# A minibinder at the loops of a transglycosylase SLT domain

The surface this binder covers is mostly loops, mixing exposed hydrophobic side chains, backbone groups and charges. It belongs to a transglycosylase SLT domain-containing protein from Chloroflexota.

Target sequence: MIDQVFGAYAPAAKRIATCESSMNPKARNTISIGGSHAEGLFQILYPSTWKGTSQASQSPYNASANIKAAHDIFVRDGHSWREWACQP

Starting design, a helical minibinder of 94 residues: SEFSGLSKEELQKKLKESDKEMAELLEKMSPEQKKKMEDHILELFKVMKKGQREINRIKKEQGEVSDEDYKEFYIKSLEAMQKLIEKIKKELAQ

The two are predicted to dock like this:
Amino acid sequence: MIDQVFGAYAPAAKRIATCESSMNPKARNTISIGGSHAEGLFQILYPSTWKGTSQASQSPYNASANIKAAHDIFVRDGHSWREWACQP
Amino acid sequence: SEFSGLSKEELQKKLKESDKEMAELLEKMSPEQKKKMEDHILELFKVMKKGQREINRIKKEQGEVSDEDYKEFYIKSLEAMQKLIEKIKKELAQ
Repeated sequence: MIDQVFGAYAPAAKRIATCESSMNPKARNTISIGGSHAEGLFQILYPSTWKGTSQASQSPYNASANIKAAHDIFVRDGHSWREWACQP
Repeated sequence: SEFSGLSKEELQKKLKESDKEMAELLEKMSPEQKKKMEDHILELFKVMKKGQREINRIKKEQGEVSDEDYKEFYIKSLEAMQKLIEKIKKELAQ
């Protein structure tokens, strides 16, 4: 799924997901950041950042949805990983 | 510092209280104000996510996390969060 969504950027995306969640689509960060928690494969802040993605109606624990949401963020930032603490 | 001498549990409680204040302040900001503050907000998210990742690494490598390591994480997070709260309050006051 990462290969299909990220294409040429998939190797970098896989490194981010490994570093952020150990490739666990069920990962949940218990620390609140402005009322949101980092969730899923790419540890995207839910609901704050998540609601701004194409996947707003989906669960952040759905691996496909989380990958697509991460791609939305990457693209809108100009093909940048700036929103992740882990870097490729 | 203001947080020196507090227990791990007291620091965690203060972090939750500060986070609630942050959430309320963010709701008051317009989209234009949020864009103006975007880099500051992102930096806080990175600091806290990086800190949590370090805590997780320690737990994996050592089997447990000391009170001192938790306190360091909470204090750094509180300091970063308080700085952002102050900036948001100044922005809202304009």

All structures and binding outcomes here are computed, not measured. Each mutant is made from, and compared with, the baseline, meaning the best design so far.

## Around the target's Ile31–Gly35 loop

Binder Met48 rests against target Ile33. Is complex formation favoured or disfavoured by Met48→Gln?

Disfavoured, in the prediction, so Met48 stays. No reliable bound structure emerges; a polar amide is probably a poor partner for isoleucine.

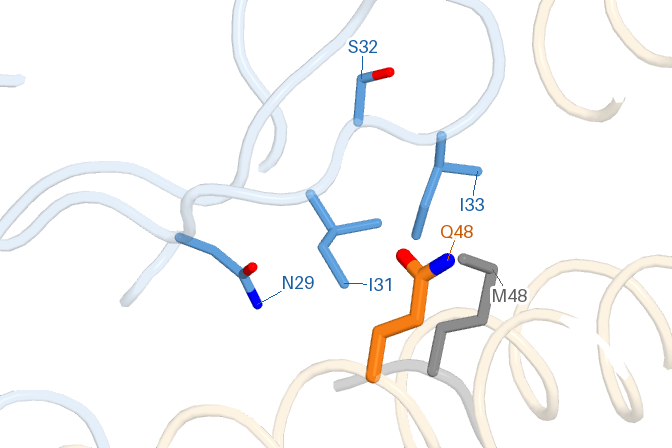
Met48→Gln, with the old side chain gray, the new one orange, and target Asn29, Ile31, Ser32 and Ile33 blue. Here and below, any dashes link polar atoms that lie close in one sampled model; the text counts only contacts that most of the models share.

Binder Asp19 lies against target Ser32, Ile33 and Gly34, hydrogen-bonding to Ser32 and the backbone of Gly34 and Gly35. Does the Asp19→Met mutant bind more tightly or more loosely than the baseline?

More loosely, the model predicts, and its placement is uncertain. Methionine presumably cannot replace the carboxylate's hydrogen bonds.

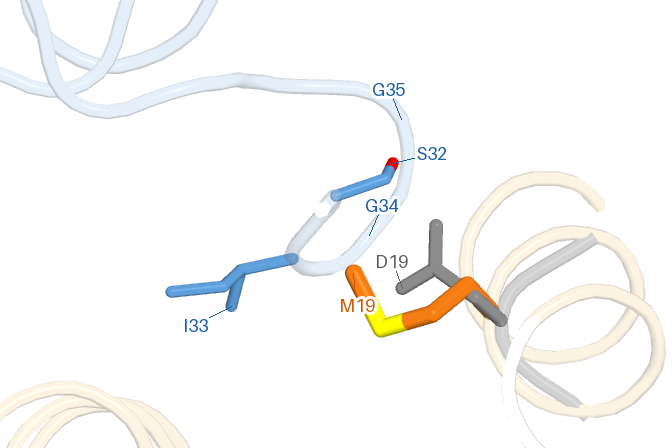
Asp19→Met overlaid on the baseline pose, beside target Ser32 through Gly35.

Binder Phe73, on helix 3, leans on target Ile31. What does Phe73→Met do to binding?

It weakens predicted binding, leaving no dependable pose. A flexible chain may cover Ile31 less well than a flat ring.

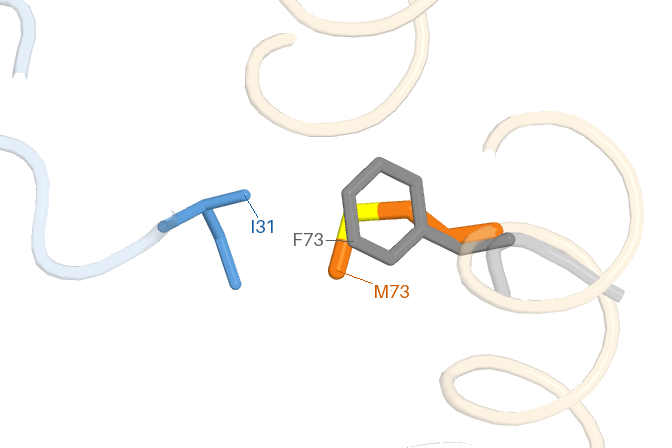
Phe73→Met overlaid on the baseline pose, beside target Ile31.

Is Asp19→Tyr, which replaces the binder's hydrogen-bond partner for target Ser32, an improvement over the baseline?

No, it is a predicted step backward, with no clear docking position. Tyrosine can hydrogen-bond, but its ring probably carries the hydroxyl too far out.

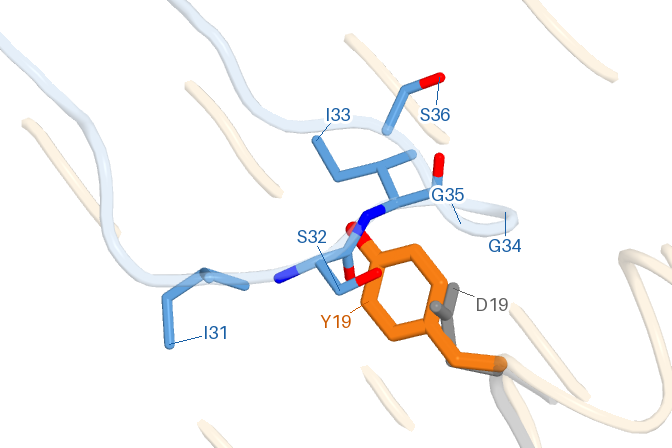
Asp19→Tyr overlaid on the baseline pose, beside target Ile31 through Ser36.

Binder Ala23, on helix 1, sits against target Gly34. Does Ala23→Asn favour or disfavour the complex?

It disfavours the modelled complex, whose arrangement becomes uncertain. Glycine lets a helix approach closely, perhaps leaving too little room for asparagine.

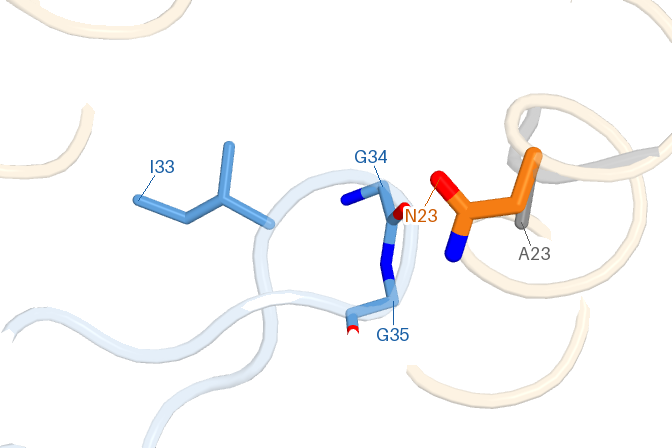
Ala23→Asn overlaid on the baseline pose, beside target Ile33, Gly34 and Gly35.

Binder Asp19 touches target Ile33 as well as bonding to the loop. Is binding tighter or looser with Asp19→Leu?

Looser, by the prediction, and the contacts cannot be trusted. Leucine branches like aspartate but is nonpolar, suggesting that shape alone is insufficient.

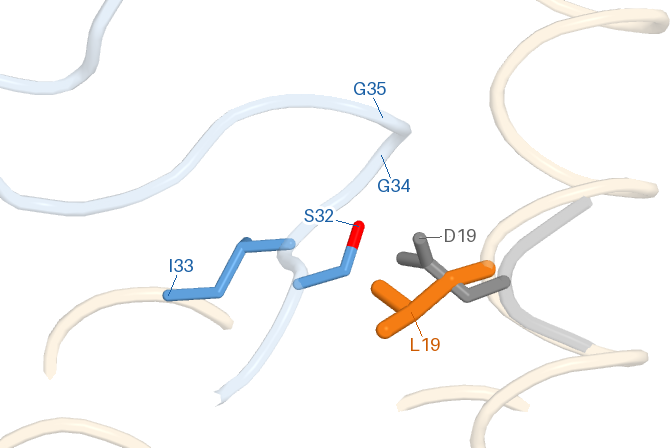
Asp19→Leu overlaid on the baseline pose, beside target Ser32 through Gly35.

What does Met48→Trp, at the binder's contact with target Ile33, do to binding?

It weakens computed binding, and no convincing pose results. The indole is largely hydrophobic but may be too bulky here.

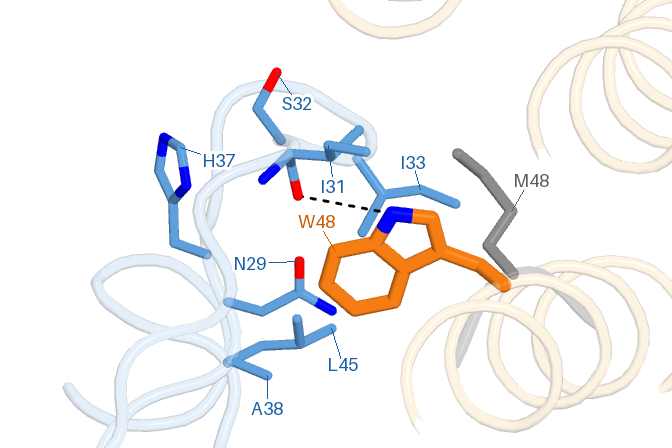
Met48→Trp among target residues including Ile31, Ile33, His37 and Leu45.

Binder Asp19 reaches the target backbone at Gly34 and Gly35. Does Asp19→Gln improve on the baseline?

No, predicted binding falls, without a settled pose. Glutamine is polar, but its extra length or missing charge may spoil the hydrogen bonds.

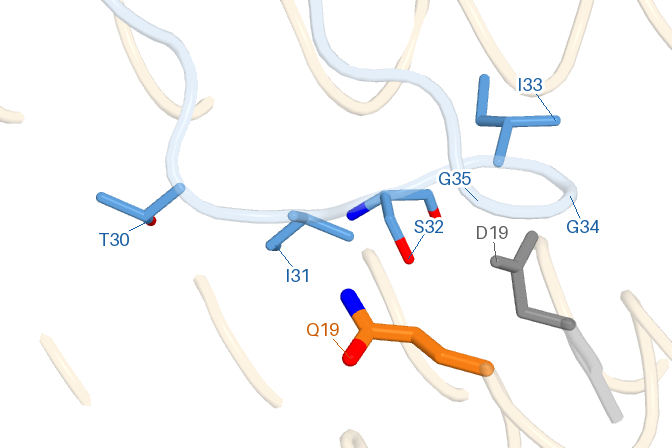
Asp19→Gln beside target Thr30 through Gly35.

Is complex formation favoured or disfavoured by Phe73→Tyr, in the binder ring that meets target Ile31?

Disfavoured, according to the model, which cannot place this mutant reliably. The added hydroxyl may be costly to bury.

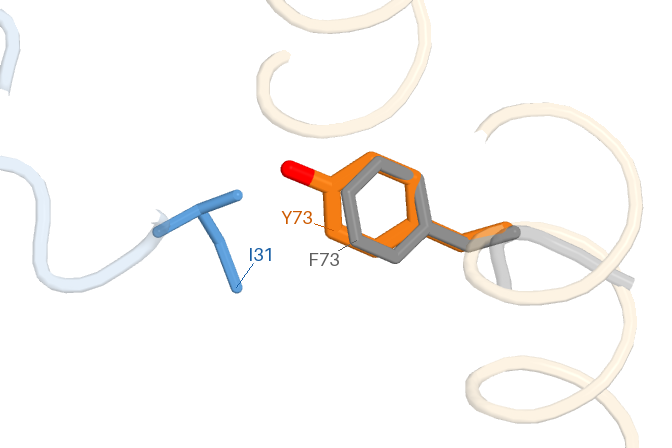
Phe73→Tyr overlaid on the baseline pose, beside target Ile31.

Does the binder hold more tightly or more loosely with Asp19→Phe, where it bonds to target Ser32, Gly34 and Gly35?

More loosely, as computed, with the pose in doubt. Phenylalanine adds bulk and cannot make those bonds, which likely explains the loss. The starting design remains the baseline.

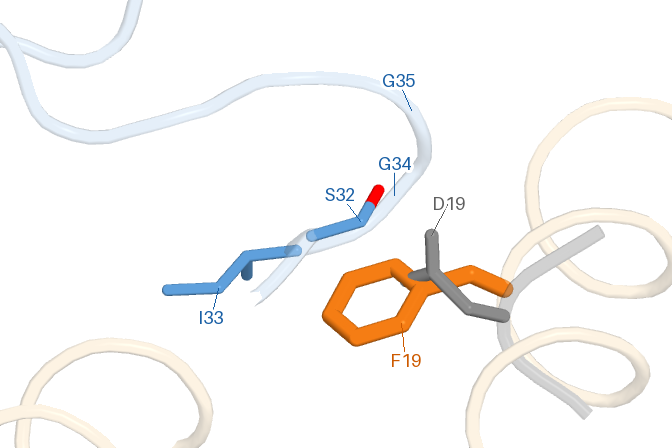
Asp19→Phe overlaid on the baseline pose, beside target Ser32 through Gly35.

## The contact faces of helices 1 and 2

Binder Phe45, on helix 2, contacts target Ile33 and Leu45. What does Phe45→Val do to binding?

It strengthens predicted binding, and this mutant becomes the baseline. Valine keeps both contacts, while binder Lys49 now meets target Ala38. The smaller side chain may let the helix seat better.

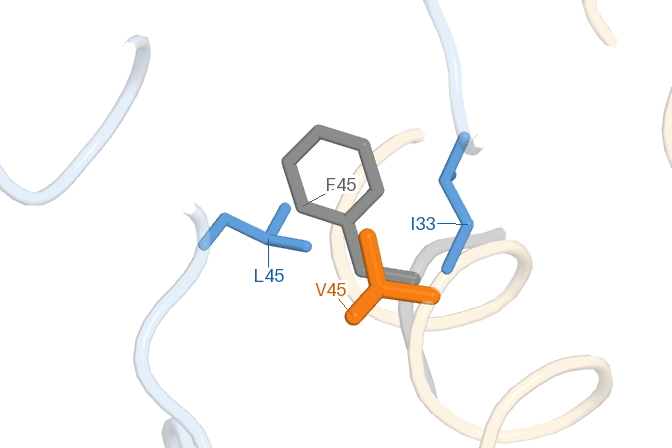
Phe45→Val beside target Ile33 and Leu45.

Binder Leu44 touches target Ile33, and binder Arg53 forms a salt bridge with target Glu20. Is Leu44→Arg with Arg53→Gly an improvement?

No, it is a predicted setback with no trustworthy pose, and both changes are dropped. Charge beside Ile33, the lost salt bridge or glycine's loosening of the helix could each be responsible.

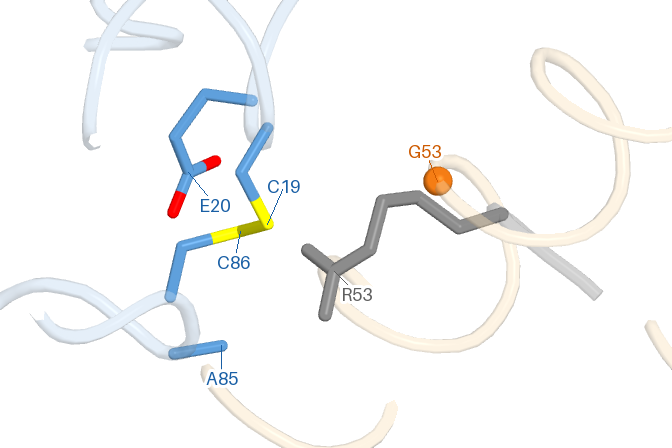
Arg53→Gly beside target Cys19, Glu20, Ala85 and Cys86.

Binder Leu15, on helix 1, rests on target Ile31. Does Leu15→Lys favour or disfavour the complex?

It disfavours it in the model, so Leu15 stays. The lysine hydrogen-bonds to the backbone of target Ser32, binder Gln52 gains contact with target Ile31, and binder Lys49 shifts from target Ala38 to Ala85. These gains apparently fail to repay the lost leucine packing.

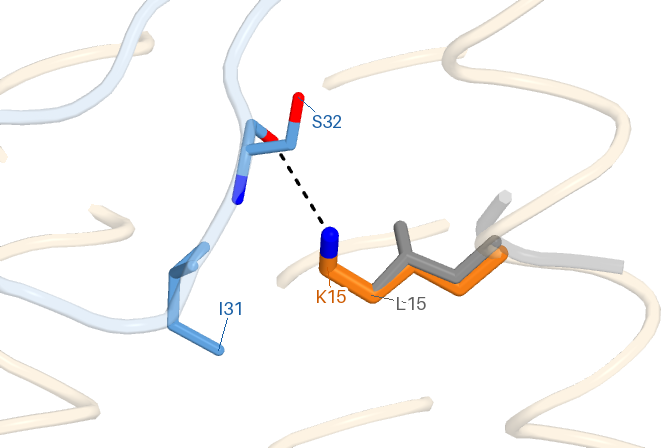
Leu15→Lys beside target Ile31 and Ser32.

Binder Asp19 still bonds to the target loop, and binder Met48 now touches target Ile31 and Ile33. Is binding tighter or looser with Asp19→Asn plus Met48→Val?

Looser, the model predicts, with no firm placement, so the baseline stands. The earlier Asp19 mutants cast suspicion on losing the carboxylate, but this pair isolates neither change.

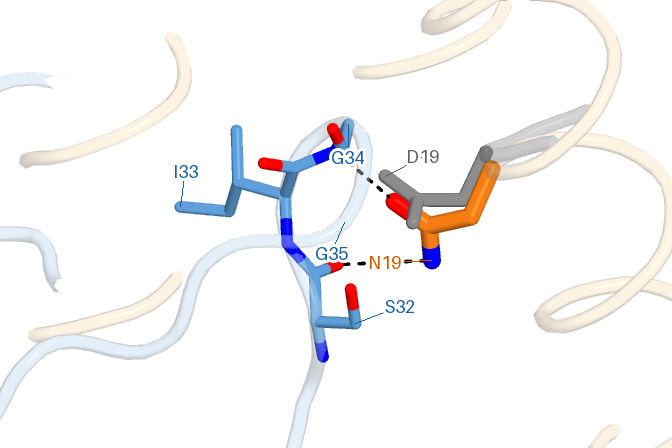
Asp19→Asn beside target Ser32 through Gly35.

Binder Met22 lies against target Gly34, and binder Met48 against target Ile31 and Ile33. What does Met22→Leu with Met48→Val do to binding?

It strengthens computed binding, and both changes join the baseline. Both positions keep their partners, and Val48's backbone hydrogen-bonds to target Asn29. Binder Gln52 gains hydrogen bonds to target Thr30, binder Lys49 trades target Ala38 for Gln43, and binder Val45 leaves target Leu45. A close like-charge pairing between binder Glu38 and target Asp77 disappears.

Compact, branched side chains may fit the loop better, though neither change can take sole credit.

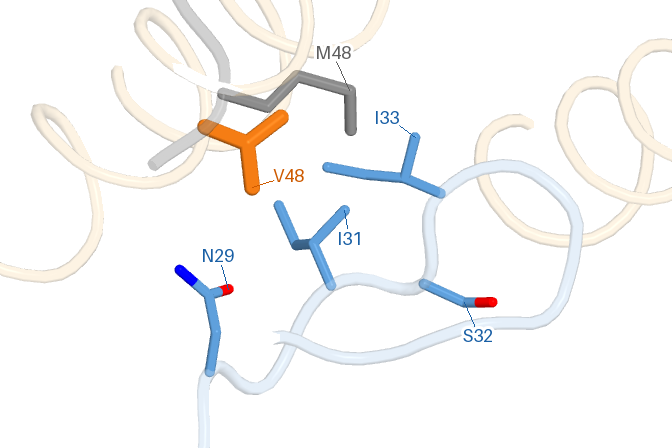
Met48→Val beside target Asn29, Ile31, Ser32 and Ile33.

## Near the target's Glu20 and Arg82–Cys86 loop

Binder Asp39, on helix 2, forms a salt bridge with target Arg82. Is Asp39→Lys an improvement?

No, predicted binding is on par, and Asp39 stays. Lysine finds no lasting target partner, and binder Arg53 loses contact with target Cys86. The salt bridge seems to contribute little.

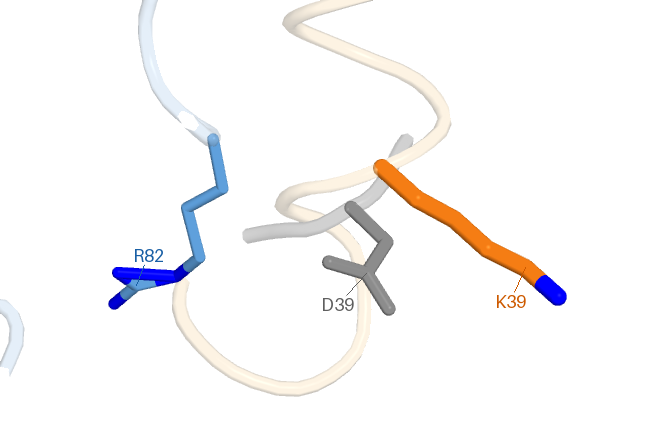
Asp39→Lys beside target Arg82.

In the baseline, binder Arg53 lies against target Cys86. Is complex formation favoured or disfavoured by Arg53→Ile?

Strongly favoured in the prediction, making this the baseline. Isoleucine only grazes target Cys19, Glu20 and Cys86, while binder Lys50 gains contact with target Ala85. These contacts do not explain so large a gain.

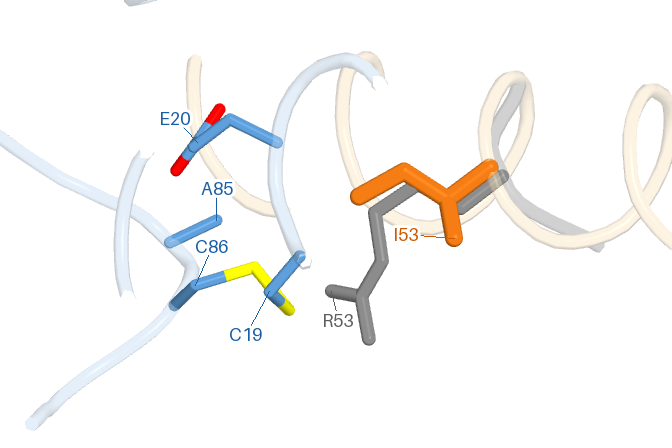
Arg53→Ile beside target Cys19, Glu20, Ala85 and Cys86.

Binder Ile53 skims target Cys19, Glu20 and Cys86, while binder Phe73 covers target Ile31. Is binding tighter or looser with Ile53→Glu plus Phe73→Met?

Far looser, as computed, and neither change is kept. Met73 still touches target Ile31, but Glu53 sits near the like charge of target Glu20, and binder Lys50 loses target Ala85. Repulsion is a plausible cause, although Phe73→Met also fares worse alone in the starting design.

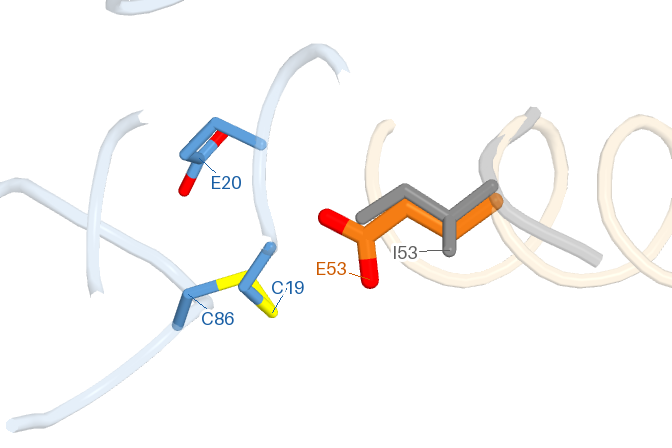
Ile53→Glu beside target Cys19, Glu20 and Cys86.

## The whole interface

The best design carries Met22→Leu, Phe45→Val, Met48→Val and Arg53→Ile. It is predicted to bind far better than the start, with a confidently modelled interface.

Its sequence: SEFSGLSKEELQKKLKESDKELAELLEKMSPEQKKKMEDHILELVKVVKKGQIEINRIKKEQGEVSDEDYKEFYIKSLEAMQKLIEKIKKELAQ

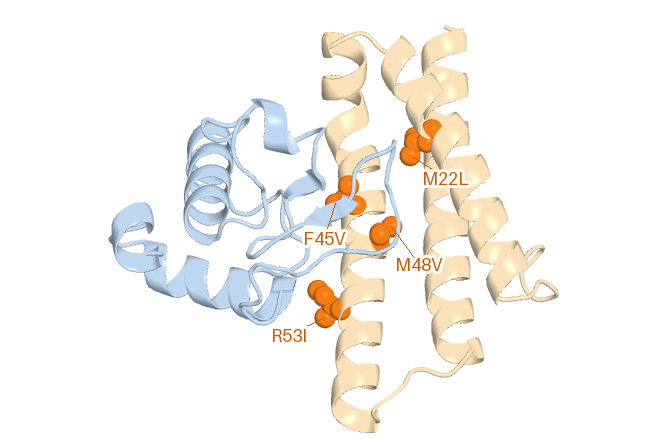
The final complex, with the target pale blue, the binder pale orange and side chains that differ from the start as orange spheres.

The predictions favour hydrophobic cover for target Ile31 and Ile33, supplied by binder Leu15, Leu44, Val45, Val48, Phe73 and Tyr74. Compact side chains suit positions 45 and 48, and phenylalanine suits 73. Against target Ser32 through Gly35, they favour binder Asp19 for hydrogen bonding, with Leu22 and a small Ala23 alongside.

Along helix 2, binder Gln52 bonds to target Thr30, binder Lys49 pairs with target Glu20, and binder Glu38 and Lys46 hold target Arg82. Isoleucine is the preferred residue among those tried at binder position 53.

On the binder, the predictions argue against replacing Asp19 or Phe73, asparagine at 23, lysine at 15, and glutamine or tryptophan at 48. Less certainly, since these come from paired changes, they discourage arginine at 44 and glycine or glutamate at 53.